Side-chain preferences of a minibinder against an Aurantimicrobium muconolactone Delta-isomerase family protein

The binder covers a surface on this Aurantimicrobium muconolactone Delta-isomerase family protein where helices lie beside the exposed edge of a β-strand. The surface is largely hydrophobic, with charged residues along one side.

Target sequence: MSEFMVISTFKPGTDMSDVMKVVEEEKLKVKELQAAGRMGQIFLAVPQGKVFINLDAEDAVAAEAAVKELPMSAWWDLEVFTLSGKA

Starting design, a minibinder of 88 residues: SEKKEILKKTIIILLIIAIEYNKDDDDVEVEMIVDEKSPEFLEKVNELFEKAKEFPNDKEKIFELVAEFVDNLDEDELLSIFSFEDNS

The two are predicted to dock like this:
């Protein structure tokens, strides 16, 4: 297992009413992934309009796949960064 | 401008997400990051969160509260919070 940070940015033109429909589902999925130890701290970087998601995964592909389990990821552009070795 | 409008919409969504995580004593690890140089803004956000707790299952009301909150932010507050504005 390695540590990753995924930075999520909402795509231009995202329909807020669609995002609102999945907020409760998103919370439940985050809770599930955090309880399983697959997802760590989430930071809502309000001034920057970004979501920072810490993950423990086998590799970067698995980290991205875990973020894509979140329903809001349908509206995100993702950047994946490896944190291993610098803790 | 278009960039300012996109950022406002994103901030509304992020605040709604933060409100959802703040509704209960749930043990989720989600932290909201705001600029420390504006403690009045943080106090206003906390007041918004307390008001939103009065409507825990009314997503439309929560959206209205947050959208009004963001629309009522002073232009100077918006600039200081949003670290950057495109001047073009």

The binder's first helix lies across target F10, M16, M20, L44 and V46, and its third helix also meets M16 and M20. Its strand pairs with the target backbone at I42, L44 and V46, while the preceding loop passes target K27 and K31. All structures and binding changes described here are computed from predicted interfaces, and none is measured. Each candidate is built on the running best, initially the starting design, and compared with it. Substitutions always refer to the binder.

I81L leaves predicted binding about level. In the fourth helix, isoleucine rests against target P47, whereas leucine only grazes P47 and Q48. That contact appears to contribute little, and the starting design is kept.

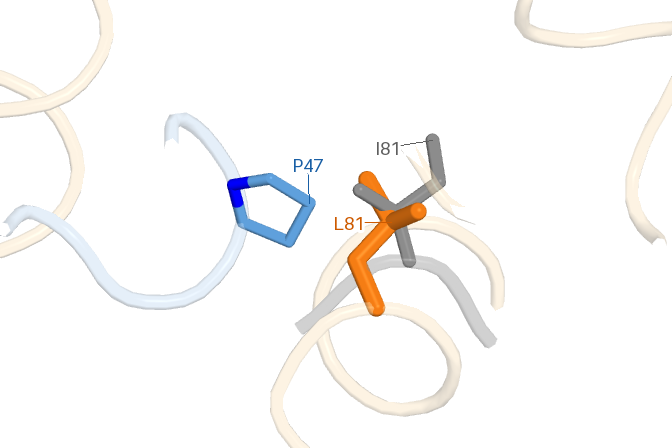
I81L beside target P47, with the old side chain in gray, the new one in orange and target residues in blue. In every panel, a dashed line is a polar contact in that particular model; the text follows the consensus of the predictions, so the two can differ.

K9A also makes no appreciable difference in silico. Alanine in the first helix still touches target M16, as lysine does, suggesting that the long, charged side chain is dispensable. The substitution is not retained.

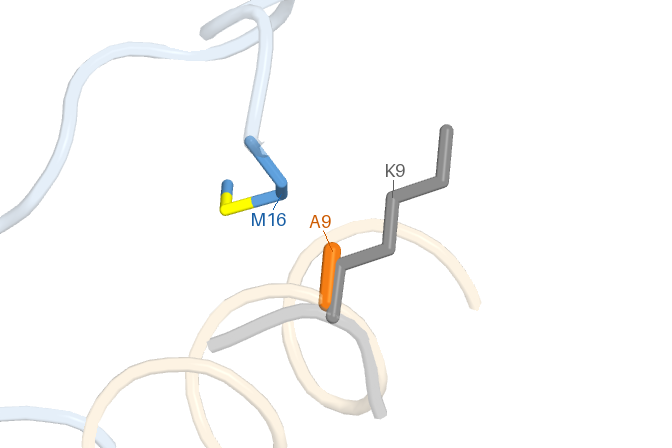
K9A beside target M16.

Y21F gives a better predicted binder. Tyrosine in the first helix lies against target K27, while phenylalanine engages E26 and V30 as well. Without its hydroxyl, the ring probably settles more easily among the valine and the nonpolar stems of the charged residues. This candidate becomes the running best.

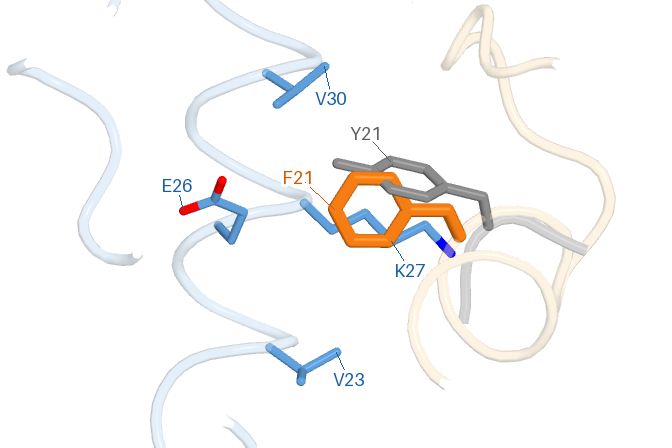
Y21F with target V23, E26, K27 and V30.

V28P performs much like the running best in silico. Proline keeps this loop position's contacts with target K27 and K31 and adds V30, but binder E29 loses a hydrogen bond to target Q41. Gains and losses may cancel, and valine stays.

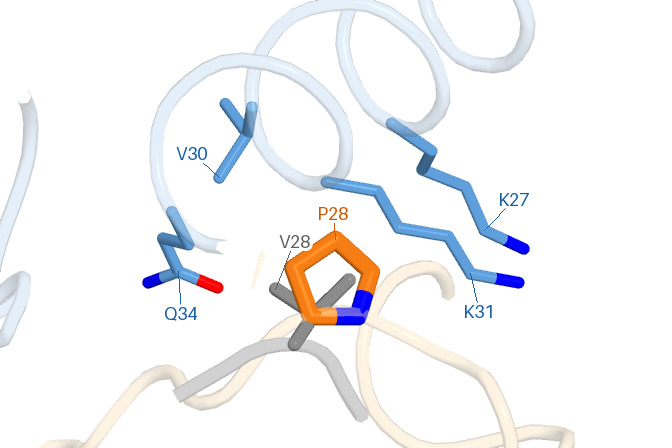
V28P with target K27, V30, K31 and Q34.

I13L outperforms the running best in silico. Leucine preserves the first helix's contacts with target F10 and M16 and extends to V19. Binder M32 also gains contact with target L44. Leucine branches farther from the backbone and suits helices well, which may improve the fit in this hydrophobic patch. The running best now carries Y21F/I13L.

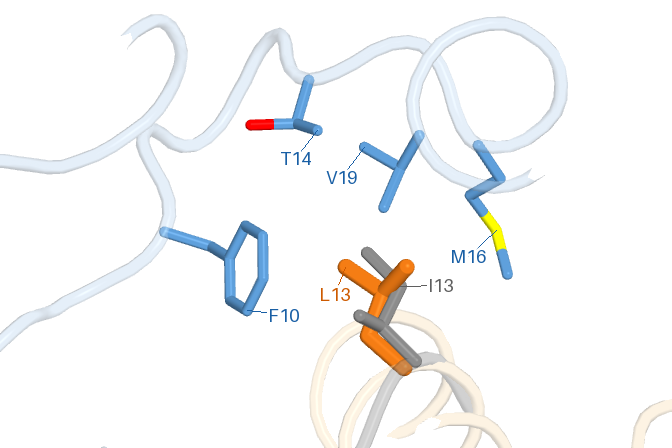
I13L with target F10, T14, M16 and V19.

F41Y is a poorer predicted binder. Phenylalanine in the second helix only brushes target V46, and tyrosine makes no lasting contact with the target. The added hydroxyl might disturb the binder's own packing, though the interface offers no clear explanation.

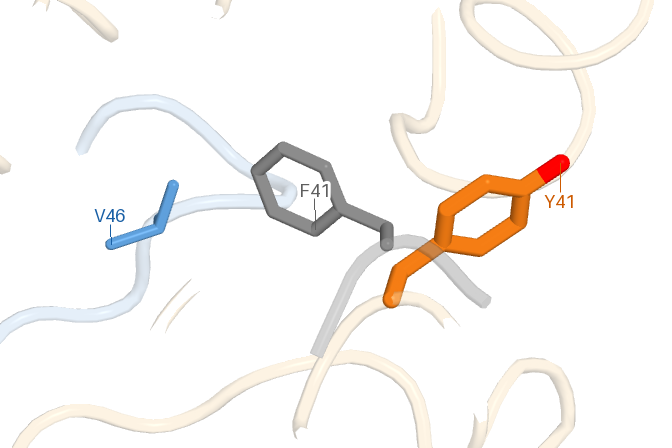
F41Y near target V46.

L14M underperforms in silico. Leucine in the first helix meets target V46 and G49, and methionine additionally reaches F10, L44 and V51. Meanwhile, binder M32 loses target L44, and binder D26 loses its salt bridge to target K27. The longer side chain may gain its reach by unsettling its neighbors.

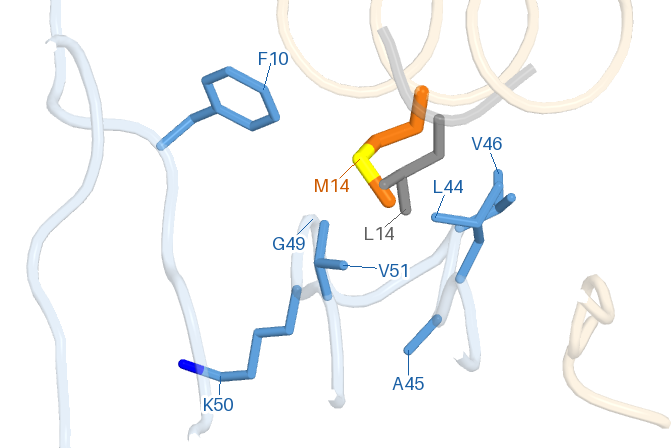
L14M with target F10, L44, A45, V46, G49, K50 and V51.

S83W yields a poorer predicted binder. Serine, in the loop near the binder's C-terminus, forms a backbone hydrogen bond with target P47. Tryptophan leans against Q48 instead, and the bond disappears, plausibly because the bulky ring shifts the loop.

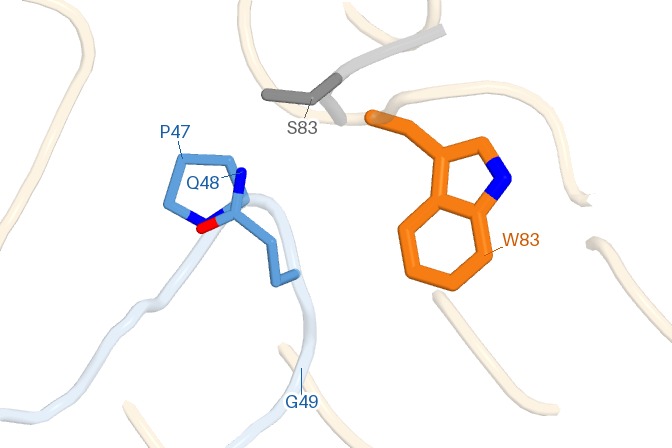
S83W with target P47, Q48 and G49.

With D24N, predicted binding is essentially unchanged. Although D24 forms a salt bridge with target K27 in the starting design, neither aspartate nor asparagine holds a stable contact at this stage. The loop's charge here seems unimportant, and aspartate remains.

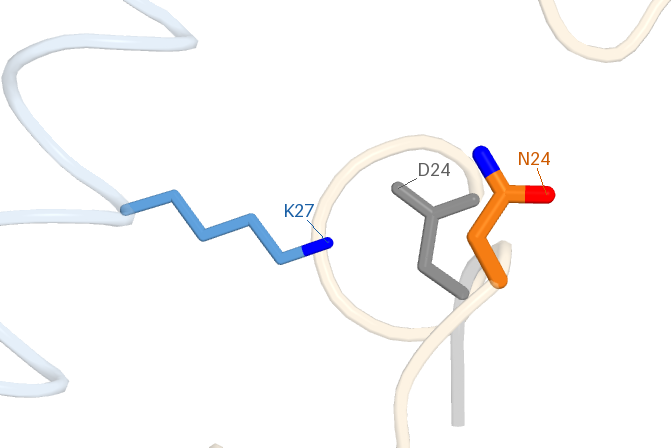
D24N near target K27.

F21R underperforms by a wide margin in silico. Phenylalanine sits against target E26, K27 and V30, but with arginine the complex cannot be placed reliably, so no new contacts can be described. A positive charge beside K27, in place of a hydrophobic ring, is a plausible cause, consistent with phenylalanine's advantage over tyrosine.

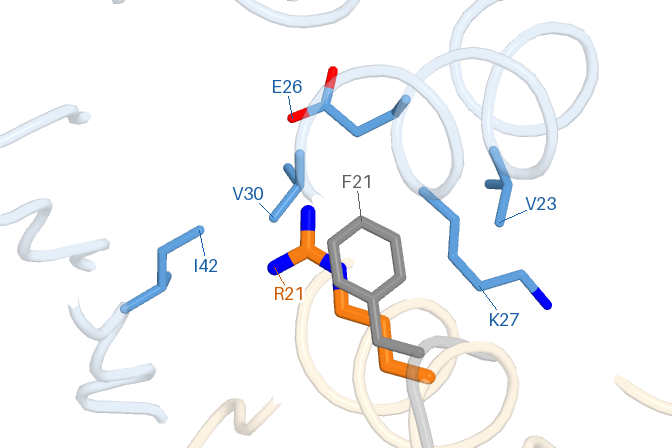
F21R with target V23, E26, K27, V30 and I42.

E31W makes the design a poorer predicted binder. Both residues maintain the strand's backbone hydrogen bonds to target I42 and L44, and tryptophan adds contact with Q41 and F43. However, binder E29 loses its hydrogen bond to target Q41, and binder M32 leaves target L44. The large ring may crowd the paired strands.

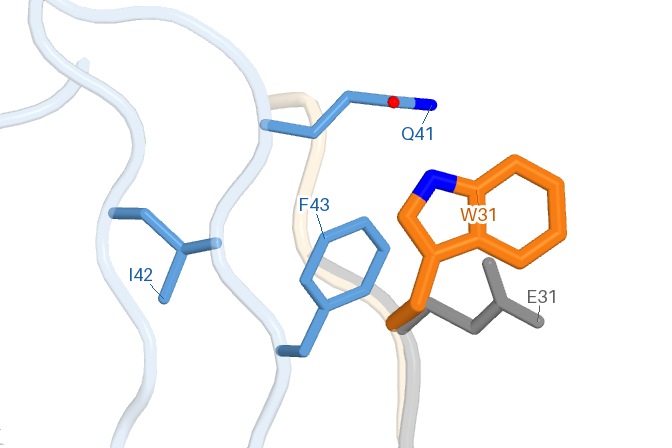
E31W with target Q41, I42 and F43.

I17F falls behind the running best in silico. Isoleucine in the first helix fits among target F10, L44 and M72. Phenylalanine keeps L44 and M72 and reaches E26 and W76, but gives up F10. The ring seems to be the wrong shape for this hydrophobic site.

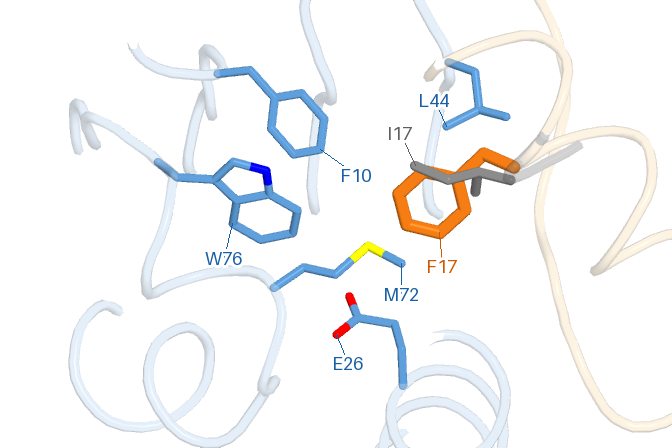
I17F with target F10, E26, L44, M72 and W76.

I81M is a poorer predicted binder. Isoleucine by now only skims target V46 and P47, and methionine sits more firmly against P47, while binder M32 loses target L44. Since leucine was neutral earlier, closer contact with P47 appears to offer no benefit, although the reason for the decline is unclear.

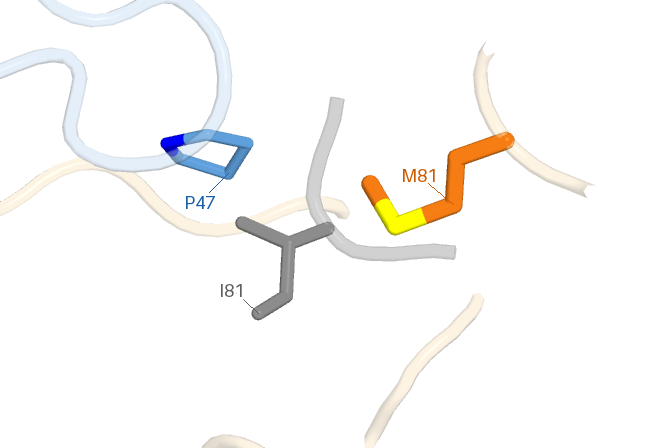
I81M beside target P47, with the old binder superimposed on the new pose.

T10I underperforms the running best in silico. Threonine and isoleucine both touch target G49 from the first helix, so the extra hydrophobic bulk finds no new partner. Binder K23 gains a salt bridge to target E24 and binder M32 loses target L44, but the local contacts do not explain the result.

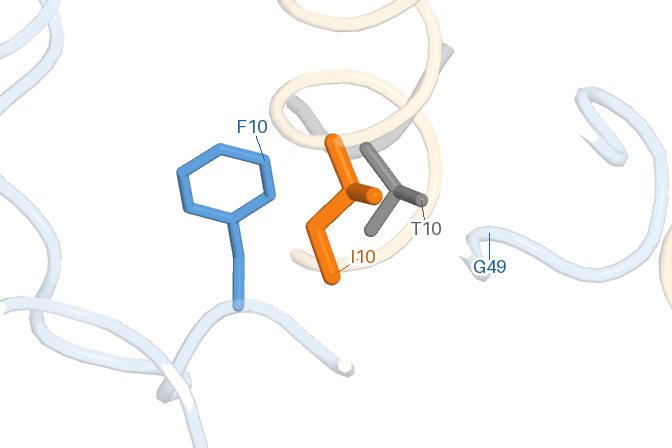
T10I with target F10 and G49.

I17V produces a poorer predicted binder. Valine retains target L44 and M72 but no longer reaches F10. Both the smaller and the larger replacement thus lose F10, suggesting that isoleucine has the size and shape needed to span this site.

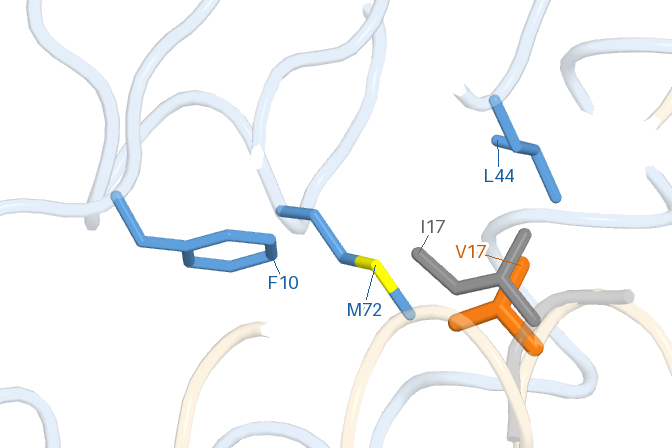
I17V with target F10, L44 and M72.

F63Y underperforms in silico. Phenylalanine in the third helix covers target M16 and M20, whereas tyrosine keeps only M16. A polar hydroxyl on a rigid ring is probably hard to accommodate against these methionines.

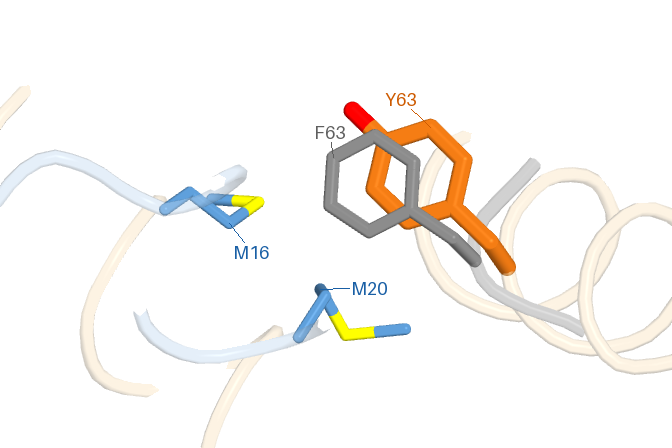
F63Y with target M16 and M20.

F63M is a better predicted binder. Methionine holds both target M16 and M20 and adds S17, while binder E20 and I62 also come against target M20. A flexible, nonpolar chain may follow this surface more closely than either ring. The gain comes despite the loss of the salt bridge between binder D26 and target K27, and the running best becomes Y21F/I13L/F63M.

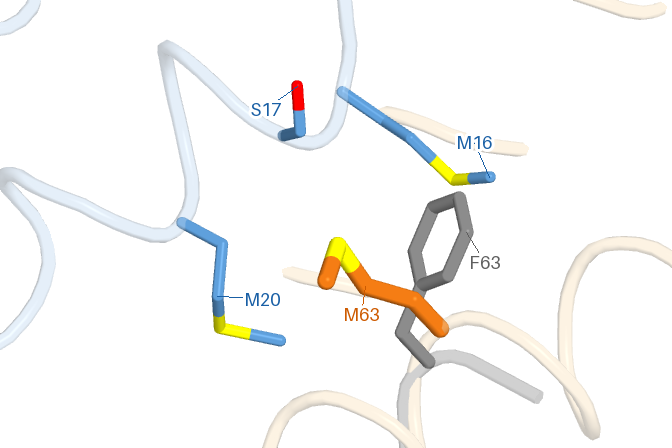
F63M with target M16, S17 and M20.

D26G neither outperforms nor underperforms appreciably in silico. This loop aspartate no longer has a persistent partner on the target, and glycine finds none either. There is apparently little to lose here, and the substitution is set aside.

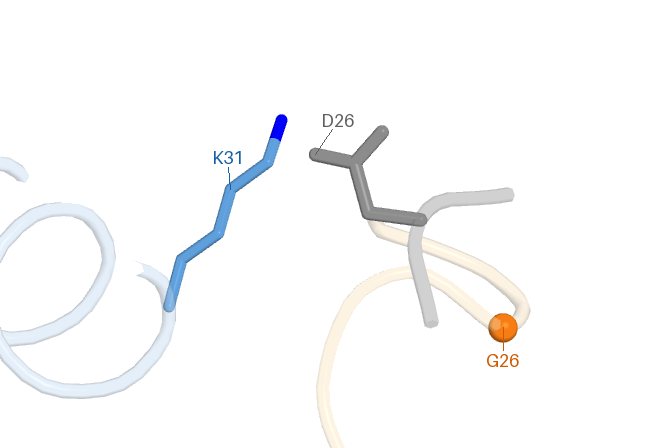
D26G near target K31.

L14M, now in the presence of M63, is a far poorer predicted binder. Methionine again adds target F10 and L44 to leucine's contacts with V46 and G49. Yet binder T10, M32 and I62 lose target G49, L44 and M20, respectively. As before, the longer side chain appears to disrupt the surrounding fit, and leucine is kept.

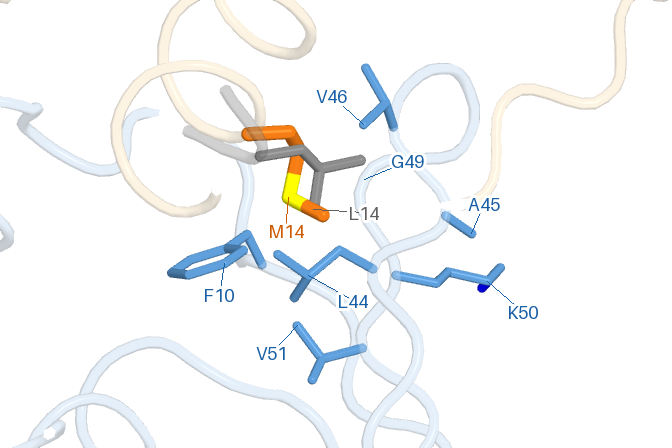
L14M in the M63 background, with target F10, L44, A45, V46, G49, K50 and V51.

The best design overall is I13L/Y21F/F63M. It is a far better predicted binder than the starting design, and its interface is modelled with confidence.

Final sequence: SEKKEILKKTIILLLIIAIEFNKDDDDVEVEMIVDEKSPEFLEKVNELFEKAKEFPNDKEKIMELVAEFVDNLDEDELLSIFSFEDNS

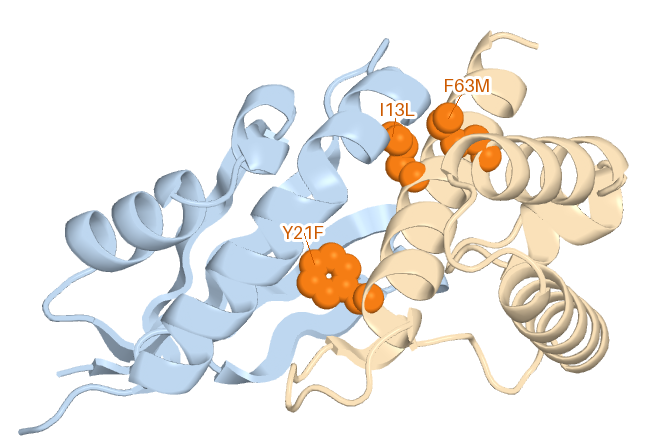
The final complex, with the target in pale blue, the binder in pale orange and side chains that differ from the start as orange spheres.

For this target, the predictions favor closely fitted nonpolar side chains alongside a paired strand. The binder's first helix carries much of the interface, with leucine at 13 against target F10, M16 and V19, leucine at 14 against V46 and G49, isoleucine at 17 among F10, L44 and M72, and phenylalanine at 21 against E26, K27 and V30. At binder position 63, methionine is preferred to either tested ring over target M16 and M20. Binder residues 29 to 33 supply backbone hydrogen bonds to target I42, L44 and V46, and S83 supplies one to P47. Contact between binder M32 and target L44 is lost in many poorer predicted binders and may be worth preserving, although its role is never isolated.

The predictions disfavor arginine at binder position 21, tyrosine at 21, 41 or 63, tryptophan at 31 or 83, methionine at 14 or 81, isoleucine at 10, and either valine or phenylalanine at 17. Binder positions 9, 24, 26 and 28 tolerate the substitutions tested. Touching more of the target is not in itself rewarded, and the favored side chains are those that appear to fill a hydrophobic site without displacing their neighbors.